Target, a SiaC family regulatory phosphoprotein domain-containing protein from a Bacteroidota bacterium: MNVLKIDSTDDSPSIYLDAENLVFKIHGVSIPENANATFLPVIEWIDNYCNDIDTLKCEFFFQYLSSSTHTVLFHLLQKLEDLYKKGKNYSILWCYEKPDEDMLKTGINFSGILDIPFEFEPKD

Starting nanobody, numbered sequentially along its chain: QVQLQESGGGLVQPGGSLRLSCAASGSTFGIRVLGWYRQDPGKGRELVALILKPGIIHYAGSVKGRFTISRDNAKNTVYLEMSSLKPEDTAVYYCNAISKLNRYSAEEFWGQGTQVTVSS

The target's site was largely helical, with a loop carrying Asp115 and a strand carrying Phe118 to Phe120. The nanobody's CDR1 met that loop, CDR2 lay against the strand, and CDR3 and the framework covered the helices. Nothing here was made or tested, so all structures and binding effects are predictions.

## Mutant 1: positions 32 and 54

Arg32 to Lys in CDR1, with Pro54 to Asn in CDR2, strengthened the modelled interaction. Lysine kept arginine's packing on target Gly112 and salt bridge to Asp115, and added a hydrogen bond to the Leu114 backbone. Asn54 only grazed target Pro117, but nearby binder residues Leu52 and Ile56 gained packing on the strand. Either mutation could have helped, and both were carried forward.

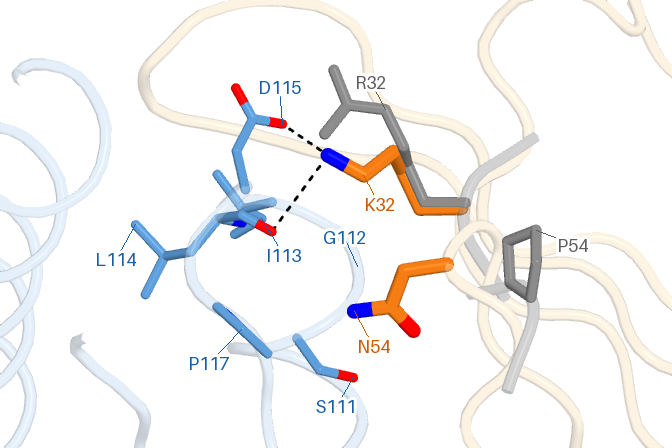
Arg32 to Lys and Pro54 to Asn near target Gly112, Leu114, Asp115 and Pro117, with old side chains gray, new ones orange and target residues blue. In every panel, a dashed line is a polar contact in that particular model; only those that persist from model to model count as bonds in the text.

## Mutant 2: positions 104 and 105

With Tyr104 to Ile and Ser105 to Ala in CDR3, the modelled interaction got weaker. Tyrosine had rested on target Gln78, whereas isoleucine lay against Phe74. Position 105 stayed marginal to the interface, so losing the aromatic ring was a plausible cause.

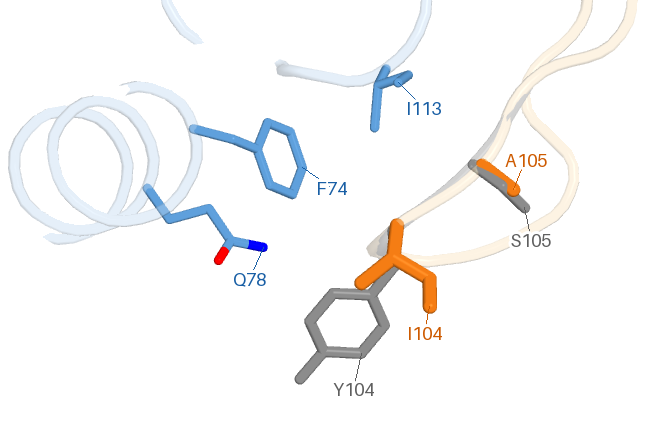
Tyr104 to Ile and Ser105 to Ala, with target Phe74, Gln78 and Ile113.

## Mutant 3: positions 103 and 106

Arg103 to Gln and Ala106 to Gly, both in CDR3, left the modelled interaction much weaker. Arginine had formed salt bridges with target Glu81 and Asp82, and its backbone had hydrogen-bonded to Gln78. Neutral glutamine kept none of these bonds, and glycine may also have loosened the loop.

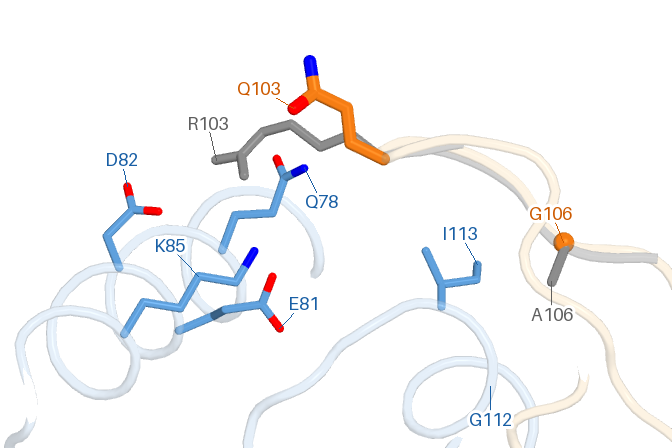
Arg103 to Gln and Ala106 to Gly, with target Gln78, Glu81, Asp82 and Ile113.

## Mutant 4: positions 31 and 99

Ile31 to Phe in CDR1 and Ser99 to Leu in CDR3 gave a stronger modelled interaction. Neither position had a steady target contact before or after, so the effect was presumably indirect. Binder Lys32 gained a hydrogen bond to the target's Ser111 backbone, and framework Glu46 and Leu47 engaged target Glu101, although Leu52 lost its packing on Phe118. This became the running best.

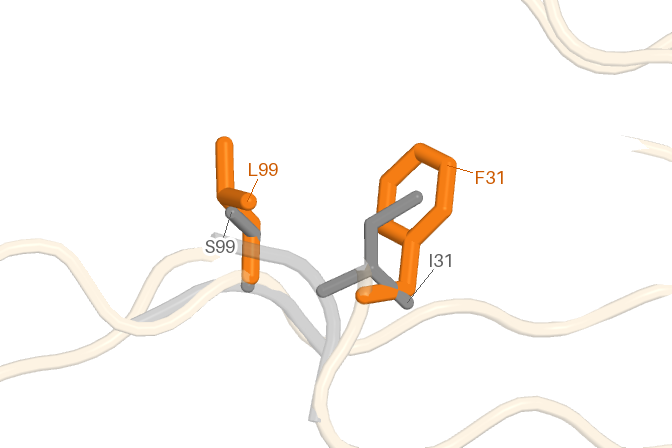
Ile31 to Phe and Ser99 to Leu, with no target residue close enough to draw.

## Mutant 5: positions 52 and 100

The modelled interaction weakened sharply with Leu52 to Tyr in CDR2 and Lys100 to Gln in CDR3. No reliable pose emerged to explain why. Lysine had gripped target Ile113 by packing and a backbone hydrogen bond while pairing with Asp115, a salt bridge glutamine cannot make.

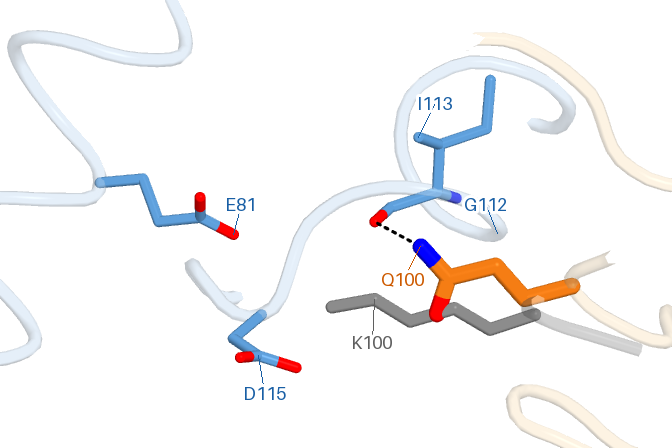
Lys100 to Gln, with target Glu81, Ile113 and Asp115.

## Mutant 6: positions 98 and 103

Ile98 to Asp and Arg103 to Ala in CDR3 also made the modelled interaction far weaker. The pose was uncertain. Aspartate may have placed a charge where isoleucine had covered target Gly112, and alanine could not replace arginine's salt bridges.

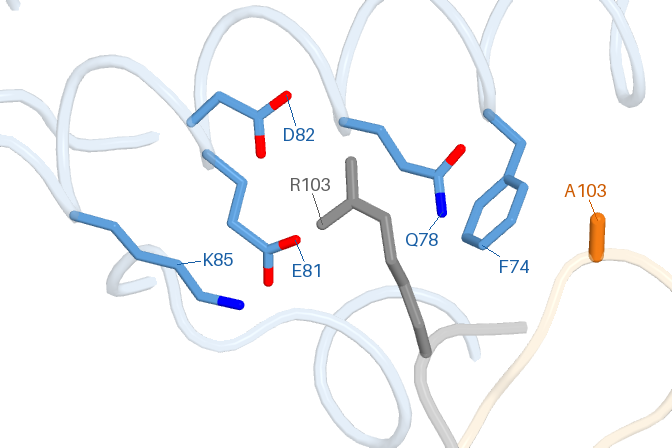
Arg103 to Ala laid onto the earlier pose, with target Gln78, Glu81 and Asp82.

## Mutant 7: positions 58 and 105

His58 to Trp in CDR2, with Ser105 to Phe, greatly weakened the modelled interaction. Histidine had hydrogen-bonded to target Tyr96 and the Phe120 backbone while resting against Phe120. Either larger ring might have crowded the interface, but there was no dependable pose to check.

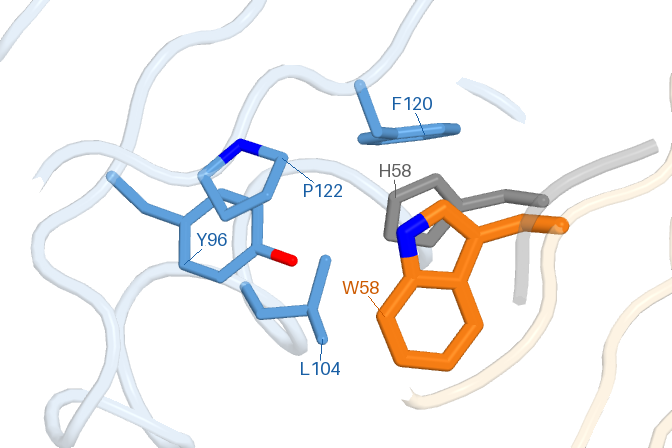
His58 to Trp, with target Tyr96, Leu104 and Phe120.

## Mutant 8: positions 32 and 98

After Lys32 to Tyr and Ile98 to Trp, the modelled interaction was much weaker. Both original residues had lain against target Gly112, where the lack of a side chain allows a close approach. Two aromatics may not have fitted, and tyrosine gave up the charge facing Asp115. The binder could not be placed with confidence.

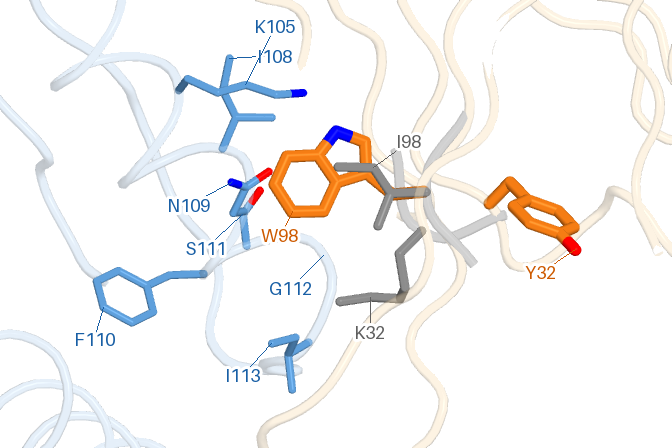
Ile98 to Trp and Lys32 to Tyr laid onto the earlier pose, with target Ile108, Ser111 and Gly112.

## Mutant 9: positions 98 and 108

Ile98 to Val and Glu108 to Asp in CDR3 produced a far weaker modelled interaction. Each removed just one carbon, from residues that had reached target Gly112 and Lys105 respectively. Shortening both may have been too much, though the pose was too uncertain to tell.

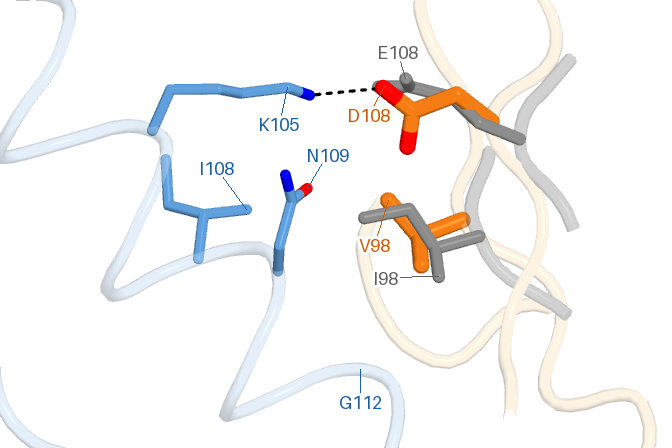
Ile98 to Val and Glu108 to Asp, with target Lys105, Ile108 and Gly112.

## Mutant 10: positions 96 and 108

Pairing Asn96 to Gly in CDR3 with Glu108 to Tyr weakened the modelled interaction considerably. No clear pose was found. Asparagine had only brushed target Lys105, but glutamate had formed a salt bridge with it, which neutral tyrosine could not supply.

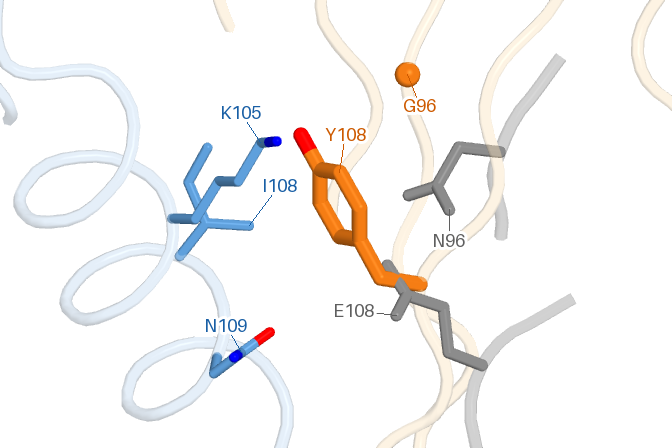
Glu108 to Tyr and Asn96 to Gly, with target Lys105, Ile108 and Asn109.

## Mutant 11: positions 52 and 58

Leu52 to Val and His58 to Phe brought a large weakening of the modelled interaction. The pose was again unresolved. Leucine had made little contact, so a likelier cause was the loss of histidine's ring nitrogens, since phenylalanine's ring cannot make those hydrogen bonds to target Tyr96 and Phe120.

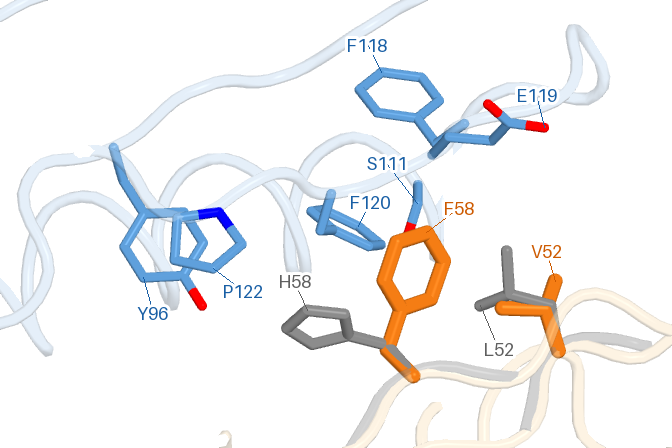
His58 to Phe and Leu52 to Val laid onto the earlier pose, with target Tyr96, Phe118 and Phe120.

## Mutant 12: positions 33 and 103

With Val33 to Ile in CDR1 and Arg103 to Glu, the modelled interaction became far weaker. Isoleucine pressed on target Ile108, Ser111 and Gly112, which valine had only skimmed. Glutamate traded the salt bridges to target Glu81 and Asp82 for one to Lys85, and sat near the like-charged Glu81. Binder Leu50 and His58 each lost a contact with Phe120, and Tyr104 left Gln78. Added bulk at position 33 may have disturbed the fit.

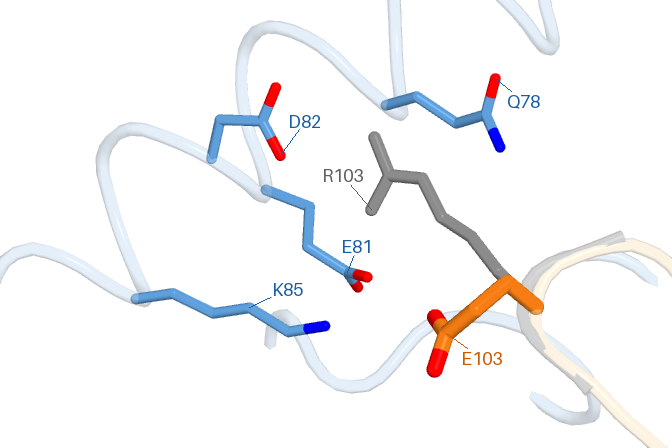
Arg103 to Glu, with target Gln78, Glu81, Asp82 and Lys85.

## Mutant 13: positions 52 and 100

Leu52 to Lys and Lys100 to Thr made the modelled interaction much weaker. Threonine still touched target Ile113 but lost the hydrogen bond there and the salt bridge to Asp115. The pose shifted, with Lys52 bonding to the target backbone at Ser111, Leu114 and Ile116. Binder Lys32 lost the first two of those partners, so the lysines may have competed.

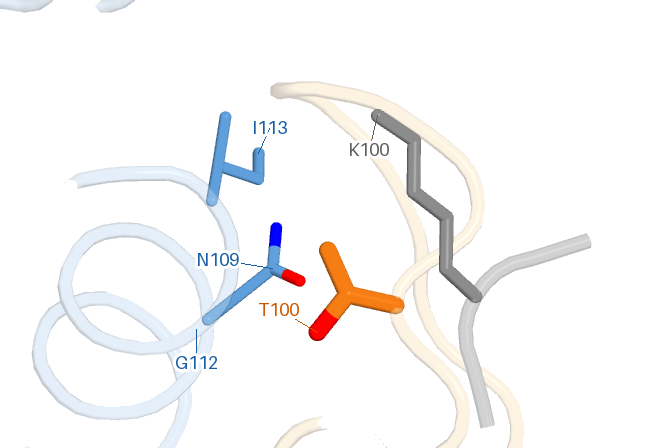
Lys100 to Thr, with the old binder laid onto the new pose, near target Asn109, Gly112 and Ile113.

## Mutant 14: positions 32 and 108

A weaker modelled interaction followed Lys32 to Arg and Glu108 to Asp. Both salt bridges survived, and arginine bonded to the target backbone at Gly112 instead of Ser111. Binder Asn96 replaced Tyr37 as a hydrogen-bond partner of target Lys105, and Ile98 came off Gly112. Side-chain length and shape apparently mattered as well as charge.

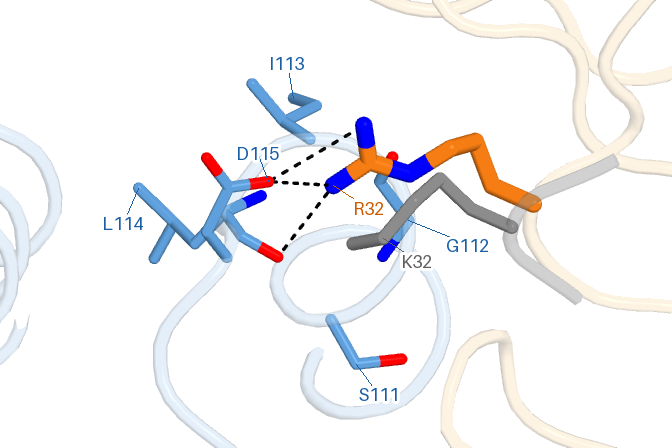
Lys32 to Arg, with target Ser111, Gly112, Leu114 and Asp115.

## Mutant 15: positions 32 and 104

Lys32 to Asn, together with Tyr104 to His, sharply weakened the modelled interaction. No trustworthy pose resulted. Short, neutral asparagine probably could not serve both the target's loop backbone and Asp115, and histidine offered Gln78 a smaller ring.

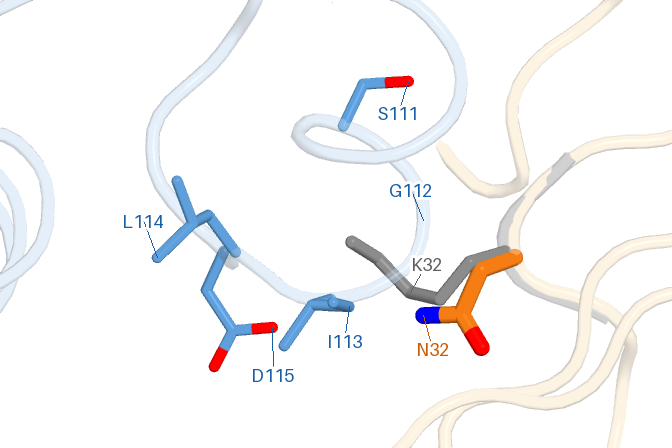
Lys32 to Asn laid onto the earlier pose, with target Ser111, Leu114 and Asp115.

## Mutant 16: positions 52 and 103

Leu52 to Gln and Arg103 to Glu made the modelled interaction stronger. Glutamine's amide hydrogen-bonded to the backbone of target Phe118, a residue leucine had scarcely reached. Glutamate again gave up arginine's contacts and paired with target Lys85, despite nearby Glu81 and Asp115. Since mutant 12 shared Glu103, the contrast suggested that Gln52 helped, Ile33 hurt, or both. Both mutations joined the running best.

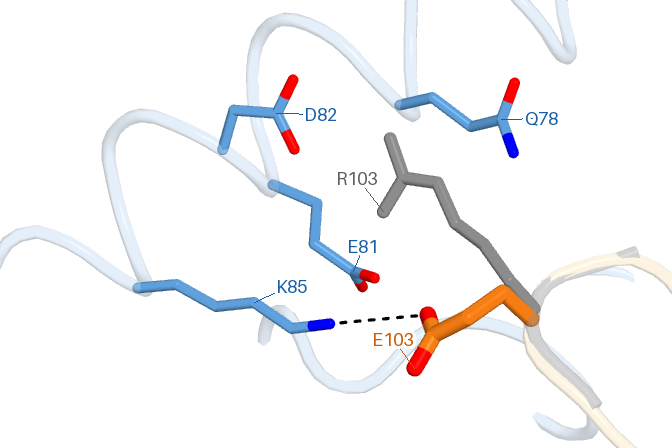
Arg103 to Glu, with target Gln78, Glu81, Asp82 and Lys85.

## Mutant 17: positions 54 and 108

Asn54 to Tyr and Glu108 to Val left the modelled interaction far weaker. Neither new residue held a steady target contact. Target Lys105 lost its salt bridge and its hydrogen bond from binder Tyr37, and the framework contacts with target Glu101 disappeared. The missing acid was the likelier cause.

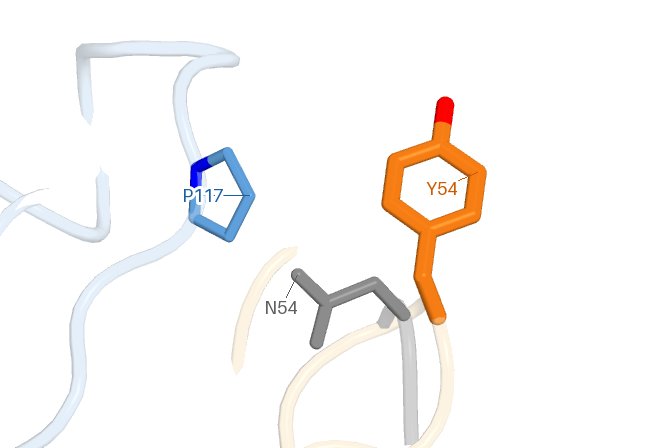
Asn54 to Tyr, with target Pro117.

## The best design

Mutant 16 was the best overall, with a confidently predicted interface and a far stronger modelled interaction than the start. It carried Phe31, Lys32, Gln52, Asn54, Leu99 and Glu103.

Final sequence: QVQLQESGGGLVQPGGSLRLSCAASGSTFGFKVLGWYRQDPGKGRELVALIQKNGIIHYAGSVKGRFTISRDNAKNTVYLEMSSLKPEDTAVYYCNAILKLNEYSAEEFWGQGTQVTVSS

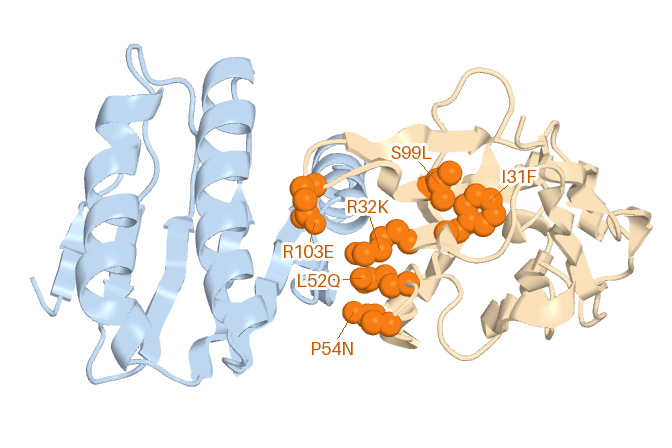
The final complex, with the target pale blue, the binder pale orange and side chains that differ from the start as orange spheres.

Because mutations came in pairs, each single-position preference remained an inference. At the target's Ser111 to Asp115 stretch, the predictions favored lysines at binder positions 32 and 100, long enough to bond to the backbone while bringing positive charge near Asp115. Beside them, they favored Ile98 over Gly112 and a small Val33.

Along the target's strand, they favored hydrogen-bonding side chains, Gln52 for the Phe118 backbone and His58 for Tyr96 and Phe120. On the helices, target Lys105 was best served by binder Glu108 and Tyr37, while framework Leu47 and CDR2 Leu50 covered target Leu104 and Ile108. Binder position 103 faced mixed charges and could use arginine or, alongside Gln52, glutamate, with tyrosine retained at 104.

The predictions argued against neutral residues at binder positions 32, 100, 103 and 108, extra bulk or an acid against target Gly112, shortening Ile98 and Glu108, and replacing His58 with a larger aromatic.